# A nanobody against a Lachnospira HicB-family protein

The starting design was a 124-residue nanobody modelled against a predicted RNase H-fold nuclease of the HicB family from Lachnospira, possibly just one domain of that protein.

Target: MKSVDYYNDLPYKVRIIPNKTKDTFTVAYPELPEVISEGKTIEEALNKAKKAKYEWLSLAVKNGTKIVEPD

Starting nanobody: QVKLEESGGGLVQAGGSLRLSCAASERTASDYNMAWFRQAPGAEREFVAVIGPGGGITYYADSVKGRFTISRDNAKVTVYLQMNNLKREDTAVYFCAVSKFSFISLKPEYYDYWGQGTQVTVSS

A model of the two together, with the target as the first chain:
């Protein structure tokens, strides 16, 4: 079984979406649909998303959940 | 420990509306993802909706999309579920849940705190 660090270092695509109504930014990983975060700045949203990504990957490895790898 | 208390359930005719509320005992709950799940008799608990701490990220089960709206008031540490155009299939006990994880999940095993549930019954 591959480690959390193996998956965390893979080049997953990142999408940054401005929310003009709330004056915030959403950061998502399309290949990891549960990893999505919002912040007042792009940097804040990215940092939250990276934390969420590591958390999700850690649980997925521990529980044997299928993890999609990026192309 | 976060304690959750649901309210607003009841008996309603098909096509009607209800608004559920879930109040959290700890202000720290406002930093977490909060969700609604439901369980019909003889069925497994199923995901209904989830909302992120900022309120800008929401996700809905396909069966409720367009009819239900999740929202939150962080000053009151409360999450709401506005349920419109109710159908008999919506009859269930509705549970509020809080996840300490930063990612969004539709799976009940990723939720750390649960309320006691509130009954919603939709009649013809």

Residues are numbered sequentially along each chain, not by an antibody scheme. All structures and outcomes here are computed predictions, not laboratory measurements.

The binder sat on two of its loops. In CDR2, Ile57 lay against the target's Ile36–Glu38 strand, and the Gly56 backbone hydrogen-bonded to Glu38. In CDR3, Phe101, Ser102, Phe103 and Tyr110 covered a target helix bearing Ala52, Glu55, Trp56, Leu59 and Asn63. The binder's Ile104 paired its backbone with that of the target's Glu34 and rested on Ile36.

## S102R

Following S102R, the complex showed improved predicted binding. The binder's Ser102 had touched the target's Ala52 and hydrogen-bonded to Glu55. Arginine kept the backbone bond to Glu55, formed a salt bridge with it, and lay along Lys51, Ala52 and Glu55. Its length and positive charge probably both suited this stretch of helix. The variant became the current lead.

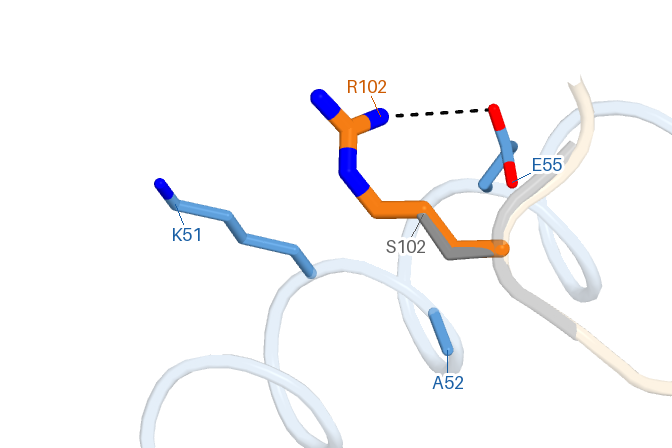
S102R beside the target's Lys51, Ala52 and Glu55, with the old side chain gray, the new one orange and target residues blue. The close-ups each come from a single predicted structure, whose polar contacts are dashed; the discussion ignores those that don't recur across predictions.

## G56S

The G56S variant was predicted to leave the binder about as able to bind as the current lead. Serine preserved the backbone bond to the target's Glu38 and added hydrogen bonds to Asn19 and Glu38. These brought no clear gain, perhaps because exposed polar groups are already well satisfied by water. Glycine stayed.

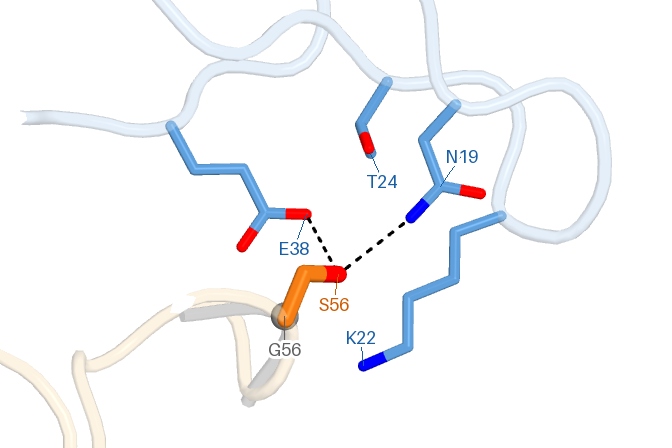
G56S with the target's Asn19, Lys22, Thr24 and Glu38.

## G55K and K100E

The G55K, K100E variant showed greatly reduced predicted binding and had no reliable placement on the target. The binder's Gly55 had only grazed the target's Lys22 and Glu38, and Lys100 had been at the margin of Glu55. Each substitution could have put like charges near one another, but their effects could not be separated.

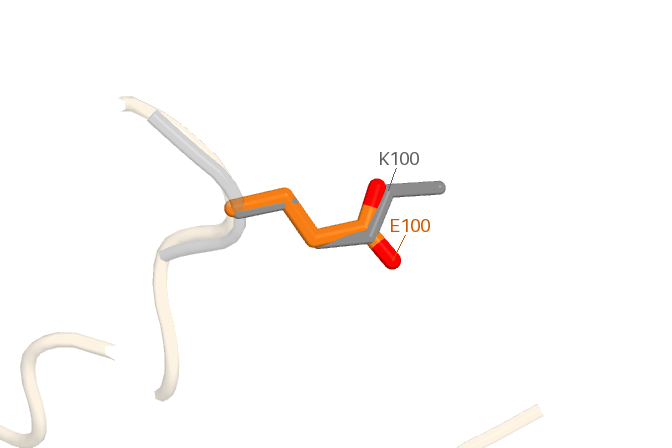
K100E laid onto the earlier design's pose, with no target residue close enough to draw.

## Y110P

Y110P, compared with the current lead, produced roughly equivalent predicted binding. The binder's Tyr110 had rested on the target's Leu59, whereas proline made no persistent contact, and Arg102 also slipped off the target's Lys51. The tyrosine therefore seemed peripheral, although it was retained.

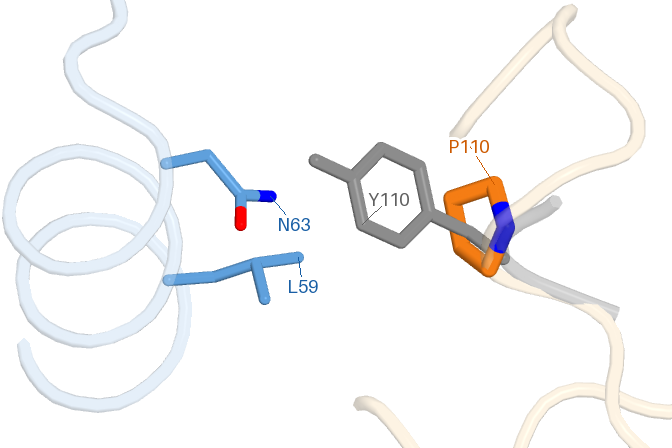
Y110P near the target's Leu59 and Asn63.

## Y32H and F101R

Following Y32H and F101R, the modelled complex showed improved binding. Binder position 32, in CDR1, made no lasting target contact with either side chain. Phe101 had lain against the target's Glu55 and Leu59; arginine kept the Leu59 contact and formed a salt bridge with Glu55. An aliphatic stem with a charged tip fits such a mixed surface, making F101R the likelier contributor, though it was not tested alone. Both were carried forward.

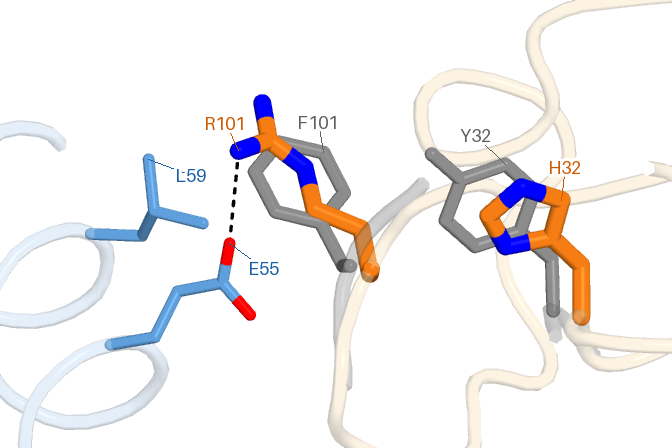
F101R and Y32H, with the target's Glu55 and Leu59.

## G55A and R101E

The G55A, R101E variant was expected to leave the binder far less able to bind, and no convincing complex emerged. Glutamate replaced the salt-bridging Arg101 with a charge that would presumably repel the target's Glu55. Alanine may also have constrained CDR2 where the binder's Gly55 had skirted the target's Lys22 and Glu38.

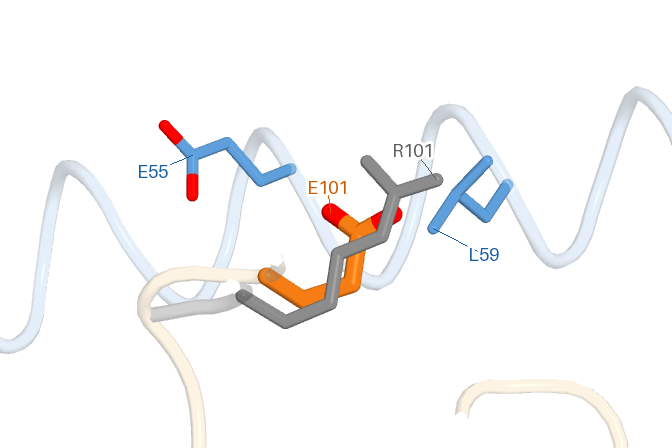
R101E beside the target's Glu55 and Leu59.

## R102S and I104L

The R102S, I104L variant showed reduced predicted binding. Serine at binder position 102 still hydrogen-bonded to the target's Glu55 but no longer packed against it or Lys51. Leu104 kept the backbone pairing with the target's Glu34 and the Ile36 contact, while losing isoleucine's packing on Glu34. The decline agreed with the earlier benefit of S102R, though leucine may have shared in it.

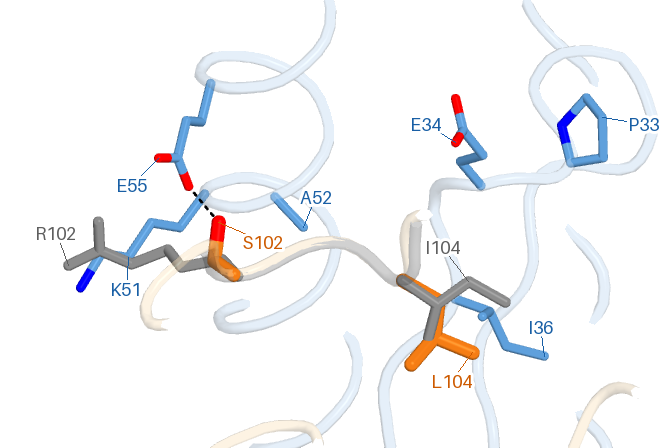
R102S and I104L with the target's Pro33, Glu34, Ile36, Lys51, Ala52 and Glu55.

## G56N and I104P

G56N with I104P, set against the current lead, produced much looser predicted binding, without a dependable binding mode. Both positions had used their backbones, Gly56 to bond with the target's Glu38 and Ile104 with Glu34. Proline lacks an amide hydrogen and restricts the chain, so it could have disrupted the Glu34 pairing. A cost from asparagine could not be excluded.

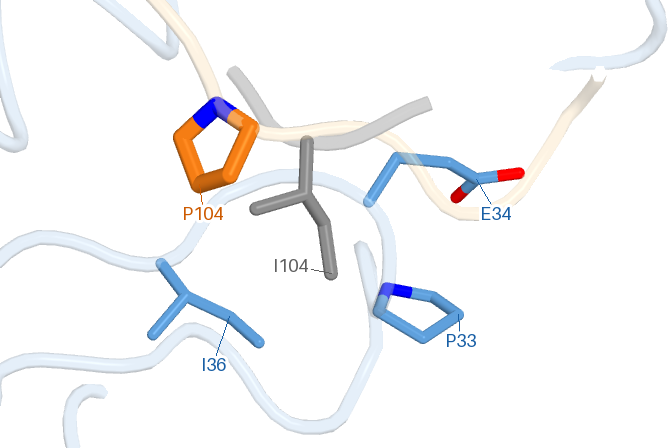
I104P beside the target's Pro33, Glu34 and Ile36.

## S105Y

Following S105Y, predicted binding was severely impaired, and the binder found no well-defined position. Ser105 had made no regular target contact, so lost contacts did not explain this. A bulky ring may have crowded the interface or distorted the neighboring CDR3 residues.

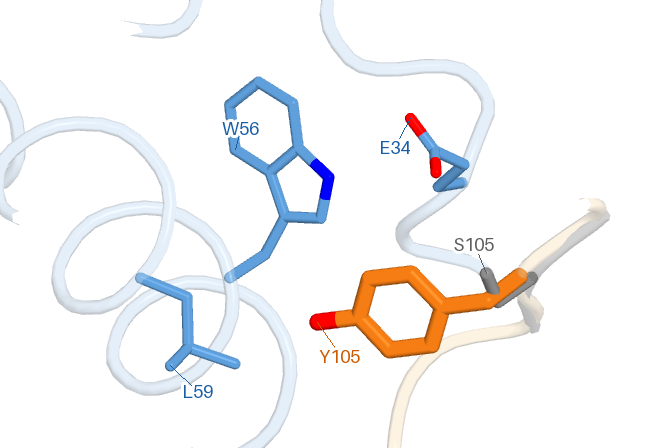
S105Y laid onto the earlier design's pose, with the target's Glu34, Trp56 and Leu59.

## G54S and R102F

The G54S, R102F variant was predicted to leave the binder much less able to bind. Ser54 settled against the target's Glu38, which glycine had only brushed. Phe102 reproduced arginine's packing on the target's Lys51, Ala52 and Glu55 and its backbone bond, while Arg101 gained packing on Glu55. The contacts thus offered little explanation. Losing positive charge near Glu55, or glycine's flexibility in CDR2, may have mattered.

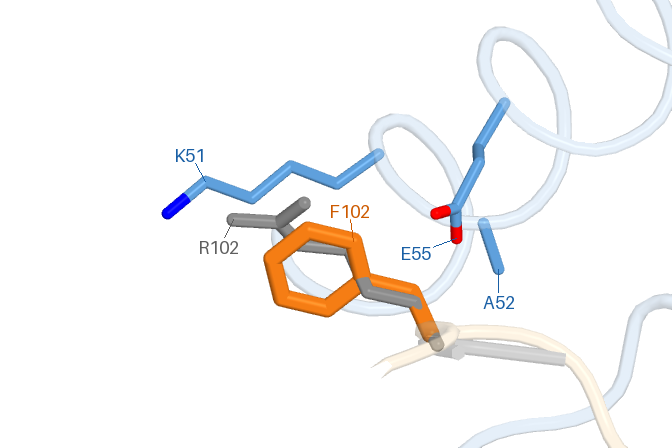
R102F against the target's Lys51, Ala52 and Glu55.

## R102K and F103R

The R102K, F103R variant showed sharply reduced predicted binding and could not be placed with confidence. The binder's Phe103 had nestled among the target's Glu34, Glu55, Trp56 and Leu59. Arginine probably replaced that ring poorly against tryptophan and leucine, despite the nearby acids. Lys102 conserved the charge, but might not have matched arginine's fit along the helix.

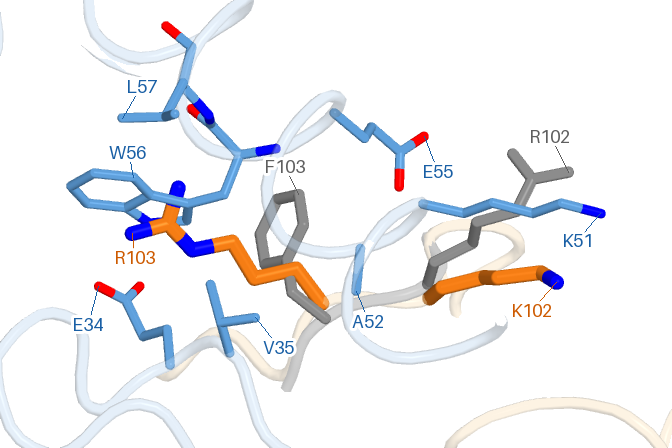
F103R and R102K laid onto the earlier design's pose, with the target's Glu34, Val35, Lys51, Ala52, Glu55, Trp56 and Leu57.

## G55Y and I104Y

G55Y with I104Y produced far looser predicted binding than the current lead. Tyr55 reached the target's Thr24, Glu38 and Gly39 and made a backbone bond to Lys22, and the binder's Ser105 and Leu106 gained bonds to Glu34. However, Gly56 lost its bond to Glu38, and Tyr104 kept the Glu34 backbone pairing without packing on Glu34 or Ile36. The rings seemed to have shifted both loops, trading established contacts for less useful ones.

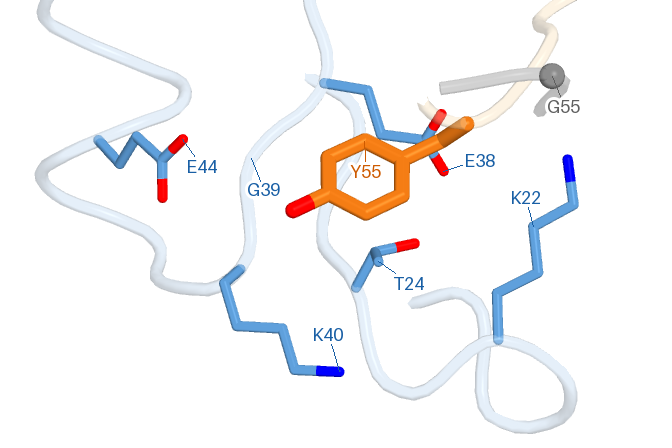
G55Y with the target's Lys22, Thr24, Glu38, Gly39, Lys40 and Glu44.

## R102H and F103M

Following R102H and F103M, predicted binding was badly impaired, with no credible docked arrangement. Histidine is shorter than arginine and mostly neutral, while methionine is hydrophobic but lacks the flat ring that had met the target's Trp56 and Leu59. Either could have weakened the hold on the helix, so the need for Phe103 remained an inference.

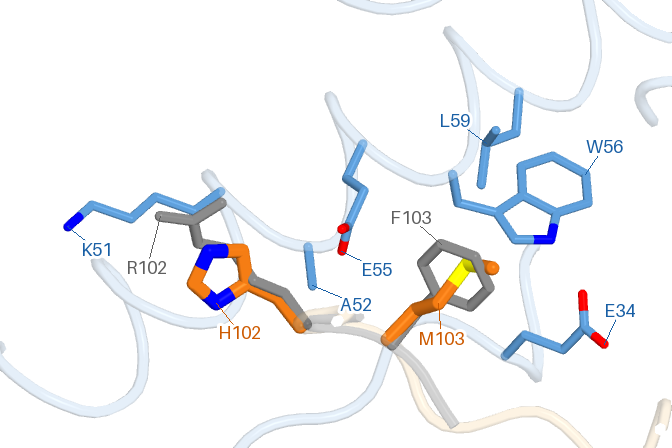
F103M and R102H with the target's Glu34, Lys51, Ala52, Glu55, Trp56 and Leu59.

## G56S and S105P

The G56S, S105P variant was expected to leave the binder better able to bind. Ser56 hydrogen-bonded to the target's Asn19, Lys22 and Glu38, replacing glycine's backbone bond, while Pro105 only skimmed Glu34. The binder's Gly54 gained a backbone bond to Lys22 and Tyr59 a bond to the target's Pro33 backbone, although Arg102 came close to the like-charged Lys51.

G56S alone had made little difference in an earlier lead. Proline may have stiffened CDR3 and helped CDR2 seat, but it was never tested separately. The pair entered the current lead.

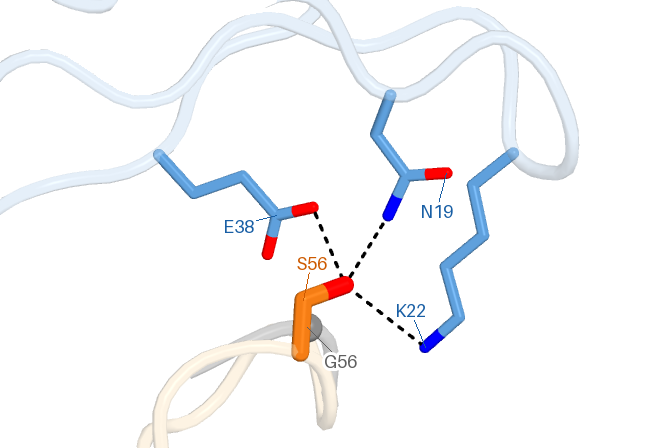
G56S with the target's Asn19, Lys22 and Glu38.

## E109V and Y110F

The E109V, Y110F variant showed essentially unchanged predicted binding. Neither side chain at binder position 109 engaged the target consistently, and Phe110 lay on the target's Leu59 as tyrosine had. This again suggested a tolerant edge of the interface. Neither substitution was kept.

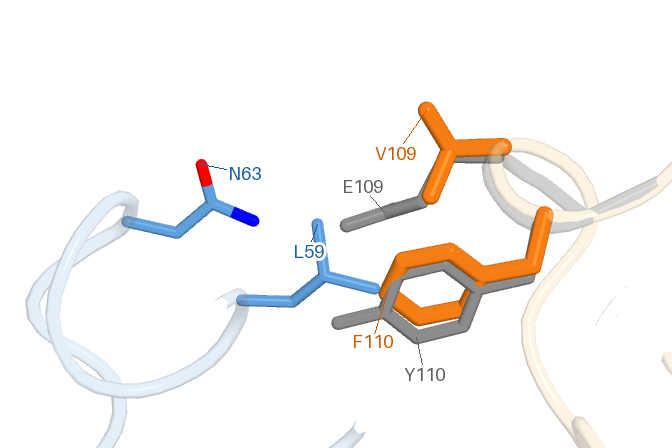
Y110F and E109V, with the target's Leu59 and Asn63.

## I57H and I104T

I57H with I104T, compared with the current lead, produced looser predicted binding. The binder's Ile57 had covered the target's Thr26, Ile36 and Ser37, whereas histidine touched only Ile36. Thr104 retained the Glu34 pairing and Ile36 contact. The binder's Ser56 and Tyr59 lost their bonds to Asn19 and Pro33 respectively, though Tyr110 bonded to the target's Asn63. Making both side chains more polar probably served the hydrophobic Ile36 patch poorly.

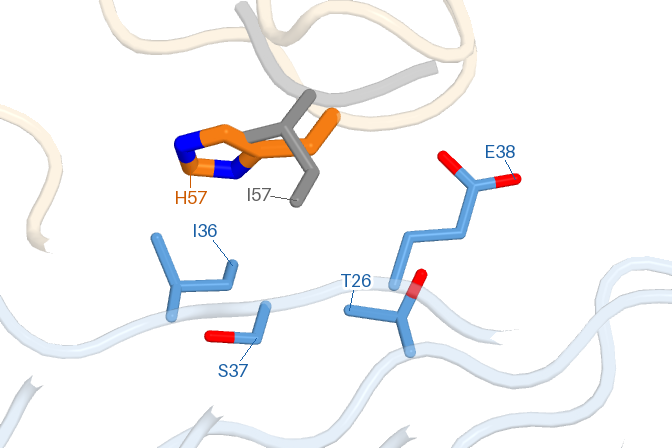
I57H beside the target's Thr26, Ile36, Ser37 and Glu38.

## The final design

The best design carried Y32H, G56S, F101R, S102R and S105P. Its interface was confidently modelled, and its predicted binding was far better than the starting design's.

Final nanobody: QVKLEESGGGLVQAGGSLRLSCAASERTASDHNMAWFRQAPGAEREFVAVIGPGGSITYYADSVKGRFTISRDNAKVTVYLQMNNLKREDTAVYFCAVSKRRFIPLKPEYYDYWGQGTQVTVSS

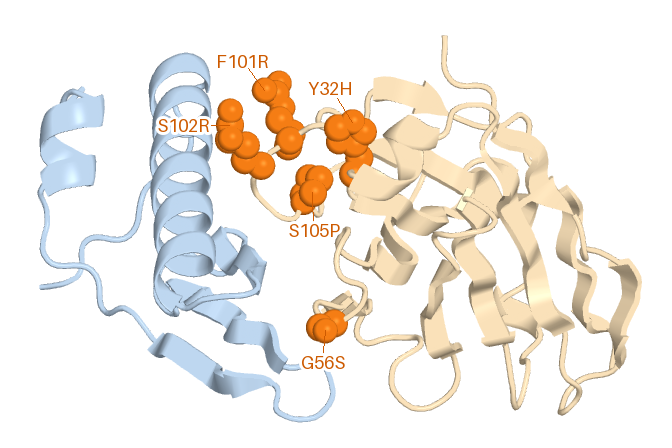
The whole final complex, with the target pale blue, the binder pale orange and side chains that differ from the start as orange spheres.

## What this target wants from a binder

Along the target's helix, the predictions favored long, positive side chains near Glu55, supplied by the binder's Arg101 and Arg102, next to an aromatic Phe103 against Trp56 and Leu59. Around the target's Ile36, they favored isoleucines at binder positions 57 and 104, with the backbone of 104 free to pair with Glu34. A small, polar Ser56 facing the target's Asn19, Lys22 and Glu38 was favored when accompanied by Pro105. Binder positions 109 and 110 appeared tolerant.

The clearest thing to avoid was a bulky ring at binder position 105. Paired substitutions also argued, less directly, against acids at 100 or 101, against replacing Gly54, Gly55, Arg102 or Phe103, and against disturbing either isoleucine. Extra contacts alone did not ensure better predicted binding.